# Fitting a helical minibinder to the flavin reductase RutF

A binder for this site has to cover greasy side chains without burying unpartnered polar groups. The target, the NADH-FMN oxidoreductase RutF from Bacillota, a member of the flavin reductase (DIM6/NTAB) family, mixes tyrosines and aliphatic residues with exposed backbone and positive charges.

Target sequence: MLDITALFKLSYGIYLITAHDGEKHAGCLVNTVFQITAEPVRVAVSVSKQNQTYDFIKAGGTIAVNVVDEQAASPLLGKFGYRTGREIDKFADTKCHQDVHGDMYIDEGVVSQFSCKVVKEVDMDTHVIFICDVVDSNNVCDGKPMTYAYYREVKKLQSSKYAPTYVNPAKH

Starting binder, a 65-residue minibinder: SNEEIIQDMRDEVAELRAEGDALFAEAQAIEDADGDDPDGQAEIKDLKDQGEPLFVDAALIADLI

This is the structural model for those sequences.
Amino acid sequence: MLDITALFKLSYGIYLITAHDGEKHAGCLVNTVFQITAEPVRVAVSVSKQNQTYDFIKAGGTIAVNVVDEQAASPLLGKFGYRTGREIDKFADTKCHQDVHGDMYIDEGVVSQFSCKVVKEVDMDTHVIFICDVVDSNNVCDGKPMTYAYYREVKKLQSSKYAPTYVNPAKH
Amino acid sequence: SNEEIIQDMRDEVAELRAEGDALFAEAQAIEDADGDDPDGQAEIKDLKDQGEPLFVDAALIADLI
């Protein structure tokens, strides 16, 4: 019998992905980037079709992946966690520059970043898995990458000092 | 049941986003009224500090469901 709470034991990073449609830029936070092959260097990025960044990836065919620093500032994470879509102003207030494809590399709060060319899509109804060649990359600093476990256990509790601690619904 | 757990996660995303939206709306109202005042800026920062993790939580849960 499938018990979906078993999947809560999966380990994830936290990534700030960006894309553009030739005119405008989008970006969001995802858990779901992993390396597939080393030669050639390939990664997979799973993105919900309800995420507006998905539309920009479809239009442009490229993704920049920024690996979030454990010490990333809460305002950076918060603005890219916001659900409404294309906020070019968020990039104007963010220290960033364009990669080889014109997608945004974030200058602070990330430990590394890489530029992806989408070569295959696997449609999984609610999500698409983008299979990518990695064509460029950059180490930004020697910081520790943020994991989803670290975010849940440490980082968010530091930012929510006046709010009730969230109770994990999997224990119901 | 698994269906109840998934629905609870969807409801949580909606609740987190609604609370975050309310906190940021309050911060925007203060910016509009008292944005040049240091006390107003401290209050805006406090509201945004409370709301930011709610949006991050919601985004990361939503990515998985």

Nothing here is measured in a lab: the structures are computed, and each effect is judged from the predicted interface. Each step mutates the binder and compares it with the parent sequence, meaning the best design so far.

## The middle of helix 2

The first step, F55->W, has no predicted effect on binding. Both rings rest against the target's Y82, and the larger indole finds no new partner. The parent sequence is kept.

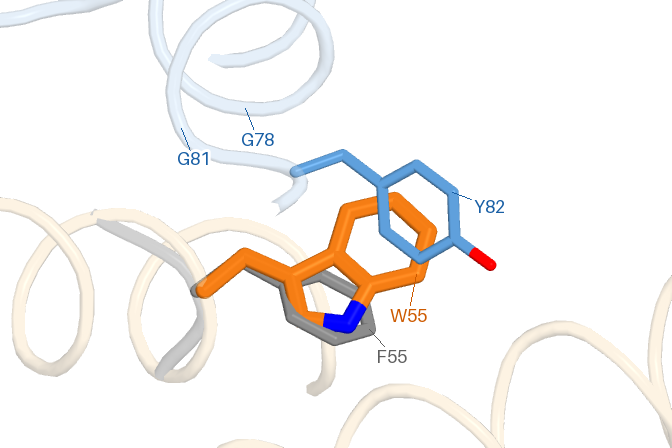
F55->W near target G78, G81 and Y82, with the old side chain in gray, the new one in orange and target residues in blue. Throughout, dashed lines are the polar contacts of just the one model drawn; the text follows the consensus of the predictions, so the two can differ.

Scoring F55->L + L60->N suggests far poorer predicted binding. In the parent sequence, F55 meets target Y82, while L60 nestles against target N31, Y148 and Y151. The variant cannot be placed reliably on the target, so its contacts are unknown and the blame cannot be divided.

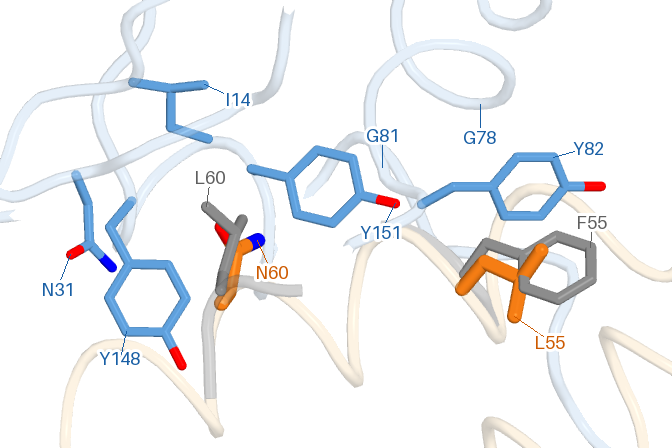
F55->L + L60->N among target I14, N31, Y82, Y148 and Y151.

Relative to the parent sequence, L60->E is predicted to bind far worse. Again no trustworthy complex emerges, this time from a single mutation. A carboxylate is costly to strip of water, and the tyrosine-lined pocket that holds leucine likely offers it little in return.

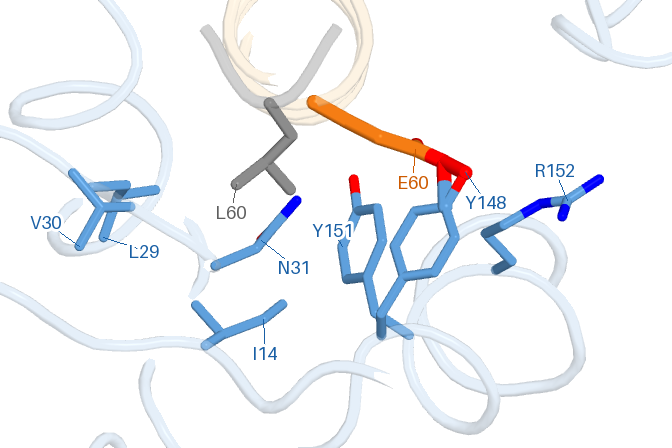
L60->E beside target I14, L29, N31, Y148 and Y151.

## Along helix 2 and across to helix 1

D46->E + E52->Y is expected to improve binding. Position 46 makes no lasting target contact with either acid. At 52, glutamate touches target P75 and G78, and tyrosine extends that footprint to S74 and K79. The binder shifts, its D63 gaining a hydrogen bond to target N31 and its P53 losing a backbone one to target Y151. A flat ring covering this helix surface is a plausible cause, though it is not tested alone. Both mutations join the parent sequence.

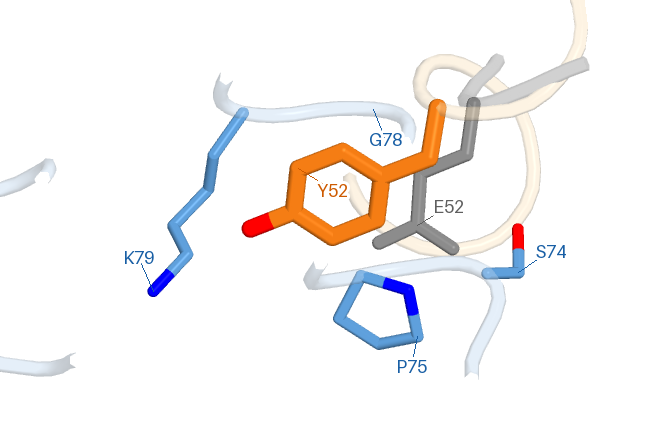
E52->Y over target S74, P75, G78 and K79.

Predicted affinity for the A59->K + L64->F variant goes down. Lysine keeps alanine's contact with target G81 and hydrogen-bonds to the backbone of target L29, while phenylalanine adds target Y148 to leucine's contact with Y12. But the binder moves, losing L60's backbone hydrogen bond to target N31 and bringing its K48 near the like-charged target R86. The added bulk may unseat the helix.

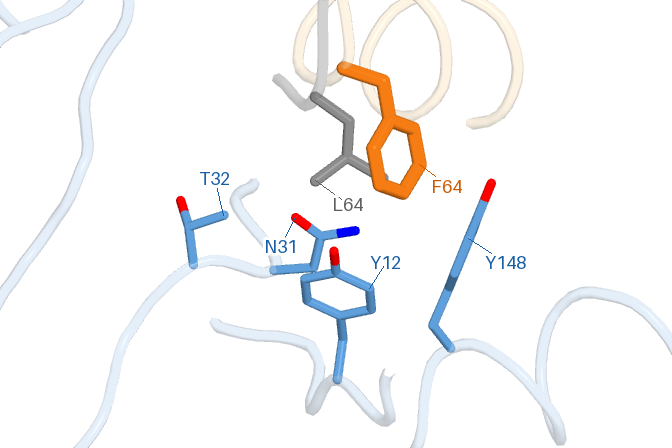
L64->F near target Y12, N31, T32 and Y148.

D8->V, on helix 1, is predicted to be neutral. Aspartate touches and hydrogen-bonds to target Y162, whereas valine has no consistent partner in a shifted pose. That bond appears dispensable, and the parent sequence stays as it is.

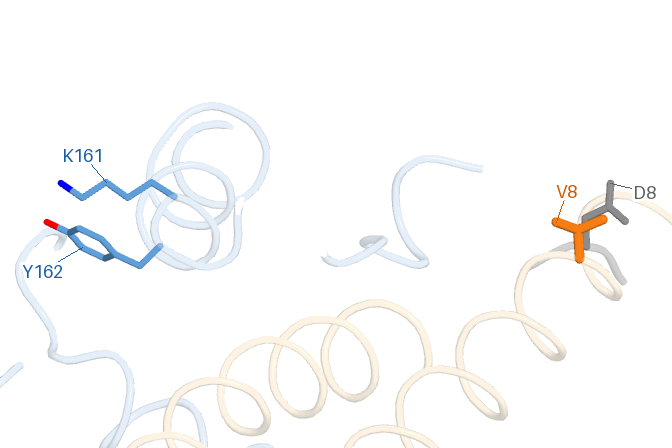
D8->V near target K161 and Y162.

Scoring Y52->M + F55->Y suggests poorer binding in the modelled complex. Methionine holds target P75 and G78 but gives up S74 and K79, and binder D57 no longer leans on target Y151. Tyrosine at 55 meets target G81 and Y82 just as phenylalanine does. Reduced coverage at 52 is the more visible loss, but the new hydroxyl could also contribute.

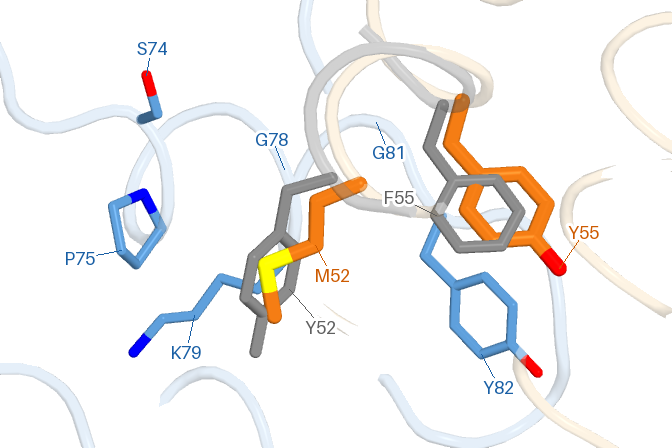
Y52->M + F55->Y along target S74, P75, G78, K79, G81 and Y82.

Against the parent sequence, D21->E + L60->F is predicted to bind worse. Either acid at 21 only grazes the target around Y82. Phenylalanine keeps leucine's contacts with target I14, Y148 and Y151 and also presses on L29 and N31, but the binder shifts and both the backbone at 60 and the D63 side chain lose a hydrogen bond to target N31. The pocket may select for shape as well as greasiness.

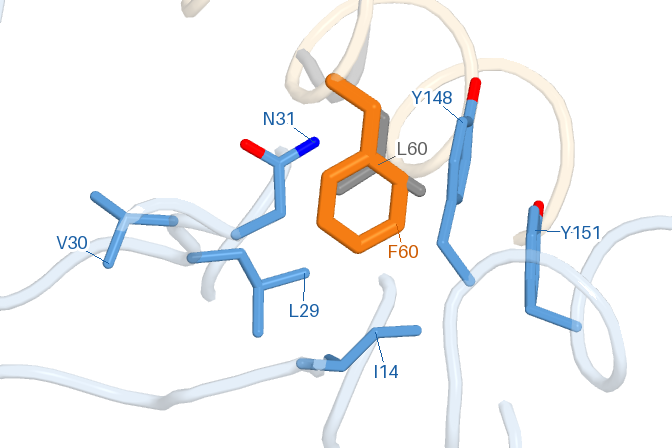
L60->F among target I14, L29, N31, Y148 and Y151.

D21->E + Y52->P is expected to impair binding. E21 now forms a salt bridge with target R86, while proline retains target S74 and P75 but abandons G78 and K79. Proline also lacks the amide hydrogen that helices use, so the cost at 52 plausibly outweighs the new ion pair.

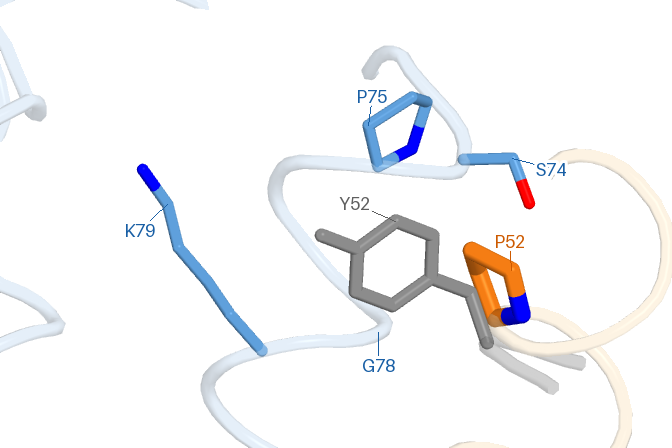
Y52->P beside target S74, P75, G78 and K79.

## Around the target's R83, G81 and Y151

Predicted affinity for the R17->Y + D57->A variant goes up. Binder R17 lies against target R83, pairing like charges. Tyrosine keeps the contact without the repulsion and hydrogen-bonds to the backbone of target G81. Alanine at 57 gives up aspartate's side-chain contacts with target Y151 and K156, leaving a backbone hydrogen bond to Y151 as the binder resettles. This step cannot divide the credit, and both mutations are carried forward.

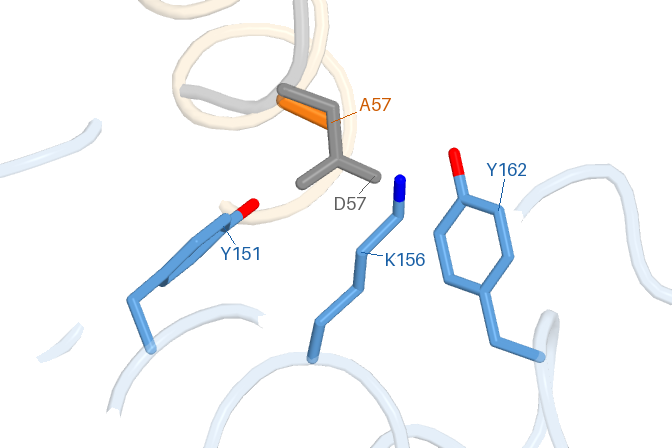
D57->A near target Y151, K156 and Y162.

L60->N + I65->F is predicted to be unfavorable. Asparagine hydrogen-bonds to target N31 and Y148 but loses leucine's contacts with I14 and Y151. Like isoleucine, phenylalanine at 65 only brushes the target near H127. The binder shifts, and its D21 loses a salt bridge with target R83. Polar bonds seem a poor substitute for filling the pocket at 60.

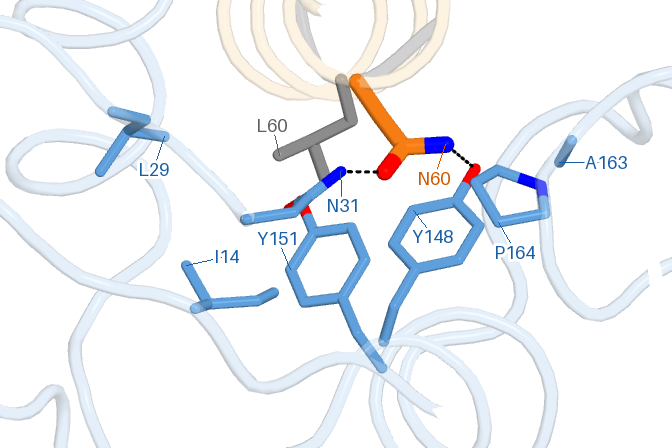
L60->N among target I14, L29, N31, Y148 and Y151.

Scoring Y52->M + A59->T points to much poorer predicted binding. Methionine again lets go of target S74 and K79. Threonine, where alanine meets only target G81, adds a hydrogen bond to that residue's backbone and touches target L29, yet the pose changes and binder L60 parts from target I14. Lost coverage at 52 and crowding at 59 may both matter.

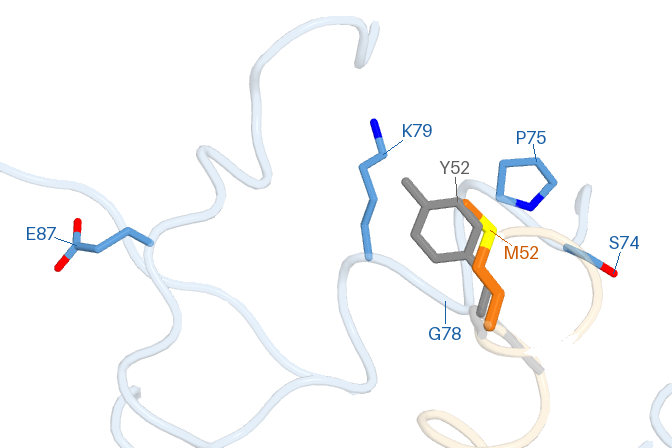
Y52->M near target S74, P75, G78 and K79.

Compared with the parent sequence, A57->V + A59->D is expected to bind far worse. Valine reaches target Y151, R152 and L157, and aspartate hydrogen-bonds to the backbone of target Y82. The binder moves and gains a salt bridge from E12 to target R152, but Y17 and L60 lose their hydrogen bonds to target G81 and N31. Enlarging both alanines may stop the helix from lying close.

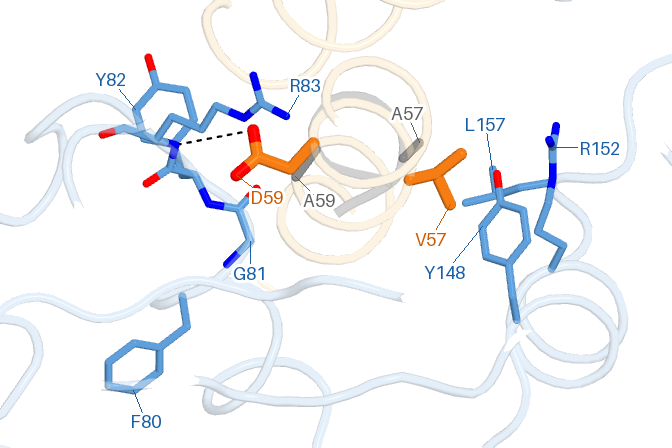
A57->V + A59->D near target G81, Y82, R152 and L157.

## The helix 1 flank

E19->Y makes no difference to predicted binding. Glutamate has no stable partner, and tyrosine reaches target Y162. As at binder position 8, contact with this loop residue seems to count for little, and the mutation is not kept.

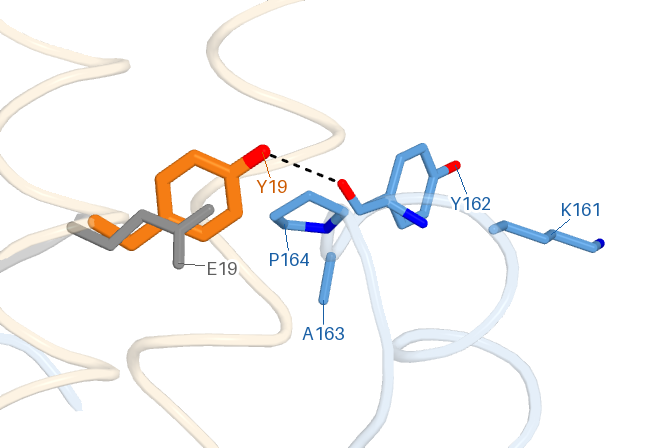
E19->Y beside target K161, Y162, A163 and P164.

Predicted affinity for the Y17->R variant falls. Arginine still lies against target R83, but the hydrogen bond to the backbone of target G81 is gone. This reversal isolates position 17, so tyrosine earns its place independently of any gain from A57, probably through that bond and its lack of positive charge.

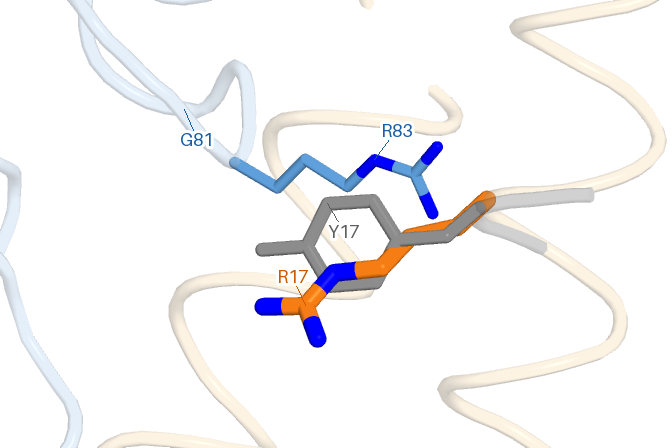
Y17->R beside target G81 and R83.

## The face of helix 2 between Y52 and L64

P53->A + L64->T has no predicted effect. Either residue at 53 merely skims target S74, Y151 and S159, and threonine loosens leucine's contact with target Y12 and N31. The binder's D21 salt bridge and D63's bond to the target N31 side chain also disappear, suggesting that neither is essential. The parent sequence is unchanged.

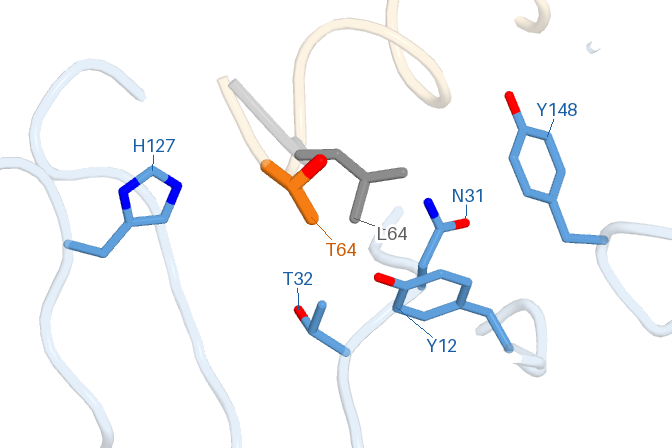
L64->T near target Y12, N31, T32 and H127.

Scoring L60->H + D63->L suggests far poorer binding in the computed complex. Histidine stays against target Y148 and Y151 but loses I14. Leucine at 63 touches target V30 and N31 but makes none of aspartate's hydrogen bonds to N31, T32 and H127. Putting a polar ring in the greasy pocket and a greasy chain at the polar site may be costly on both counts.

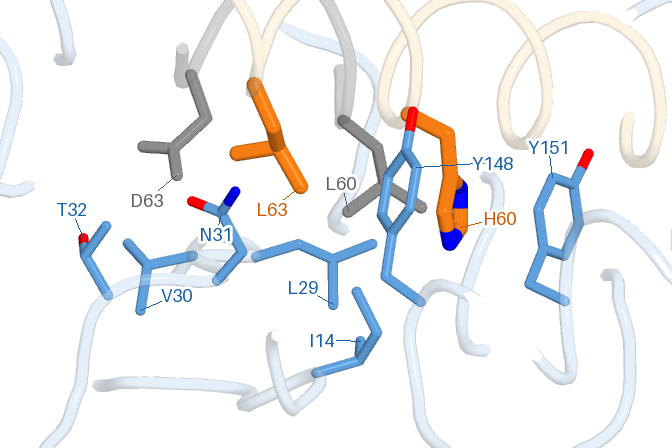
L60->H + D63->L among target I14, V30, N31, T32, Y148 and Y151.

Relative to the parent sequence, V56->T is predicted to bind better. Threonine is close to valine in shape and keeps its contacts with target L77 and Y151, while adding a hydrogen bond to the backbone of target G78. Contact with target L29 is lost, as is binder D63's bond to the N31 side chain. The gain likely comes from pairing a hydroxyl with the backbone without adding bulk. The mutation is kept.

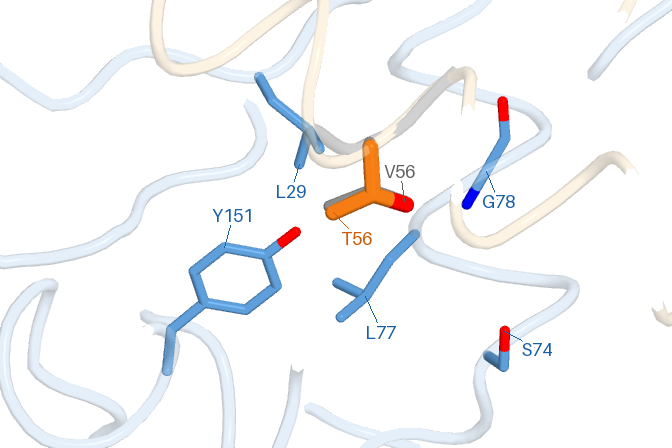
V56->T among target L29, L77, G78 and Y151.

## What this site asks of a binder

The best design carries R17->Y + D46->E + E52->Y + V56->T + D57->A. Its modelled interface is confident, and it is predicted to bind far better than the starting design.

Final sequence: SNEEIIQDMRDEVAELYAEGDALFAEAQAIEDADGDDPDGQAEIKELKDQGYPLFTAAALIADLI

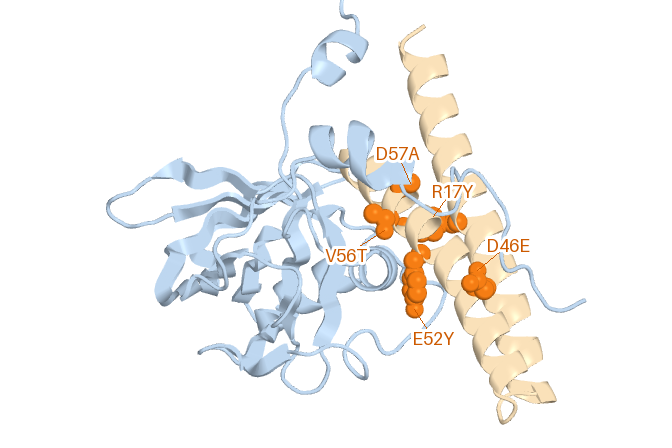
The final complex, with the target in pale blue, the binder in pale orange and side chains that differ from the start as orange spheres.

The predictions favor a binder whose second helix lies close along the target, anchored by leucine at 60 against target I14, Y148 and Y151. Every variant replacing it fares worse, though only glutamate is tested alone. Single mutations support threonine at 56, bonding to the backbone of target G78, and tyrosine at 17, beside target G81 and R83. An aromatic ring at 55 covers target Y82, with phenylalanine and tryptophan about equal.

Evidence from paired mutations points to tyrosine at 52 over target P75, G78 and K79, alanine at 57 and 59, and aspartate at 63 facing target N31 and T32. Helix 1 also rests on target I4 and F8 through positions that go untested.

The predictions argue against charge, polarity or extra bulk at 60, larger residues at 59, methionine or proline at 52, and arginine facing target R83. Contacts with target Y162 appear to buy little, and new hydrogen bonds or salt bridges seem not to pay when the central packing is disturbed.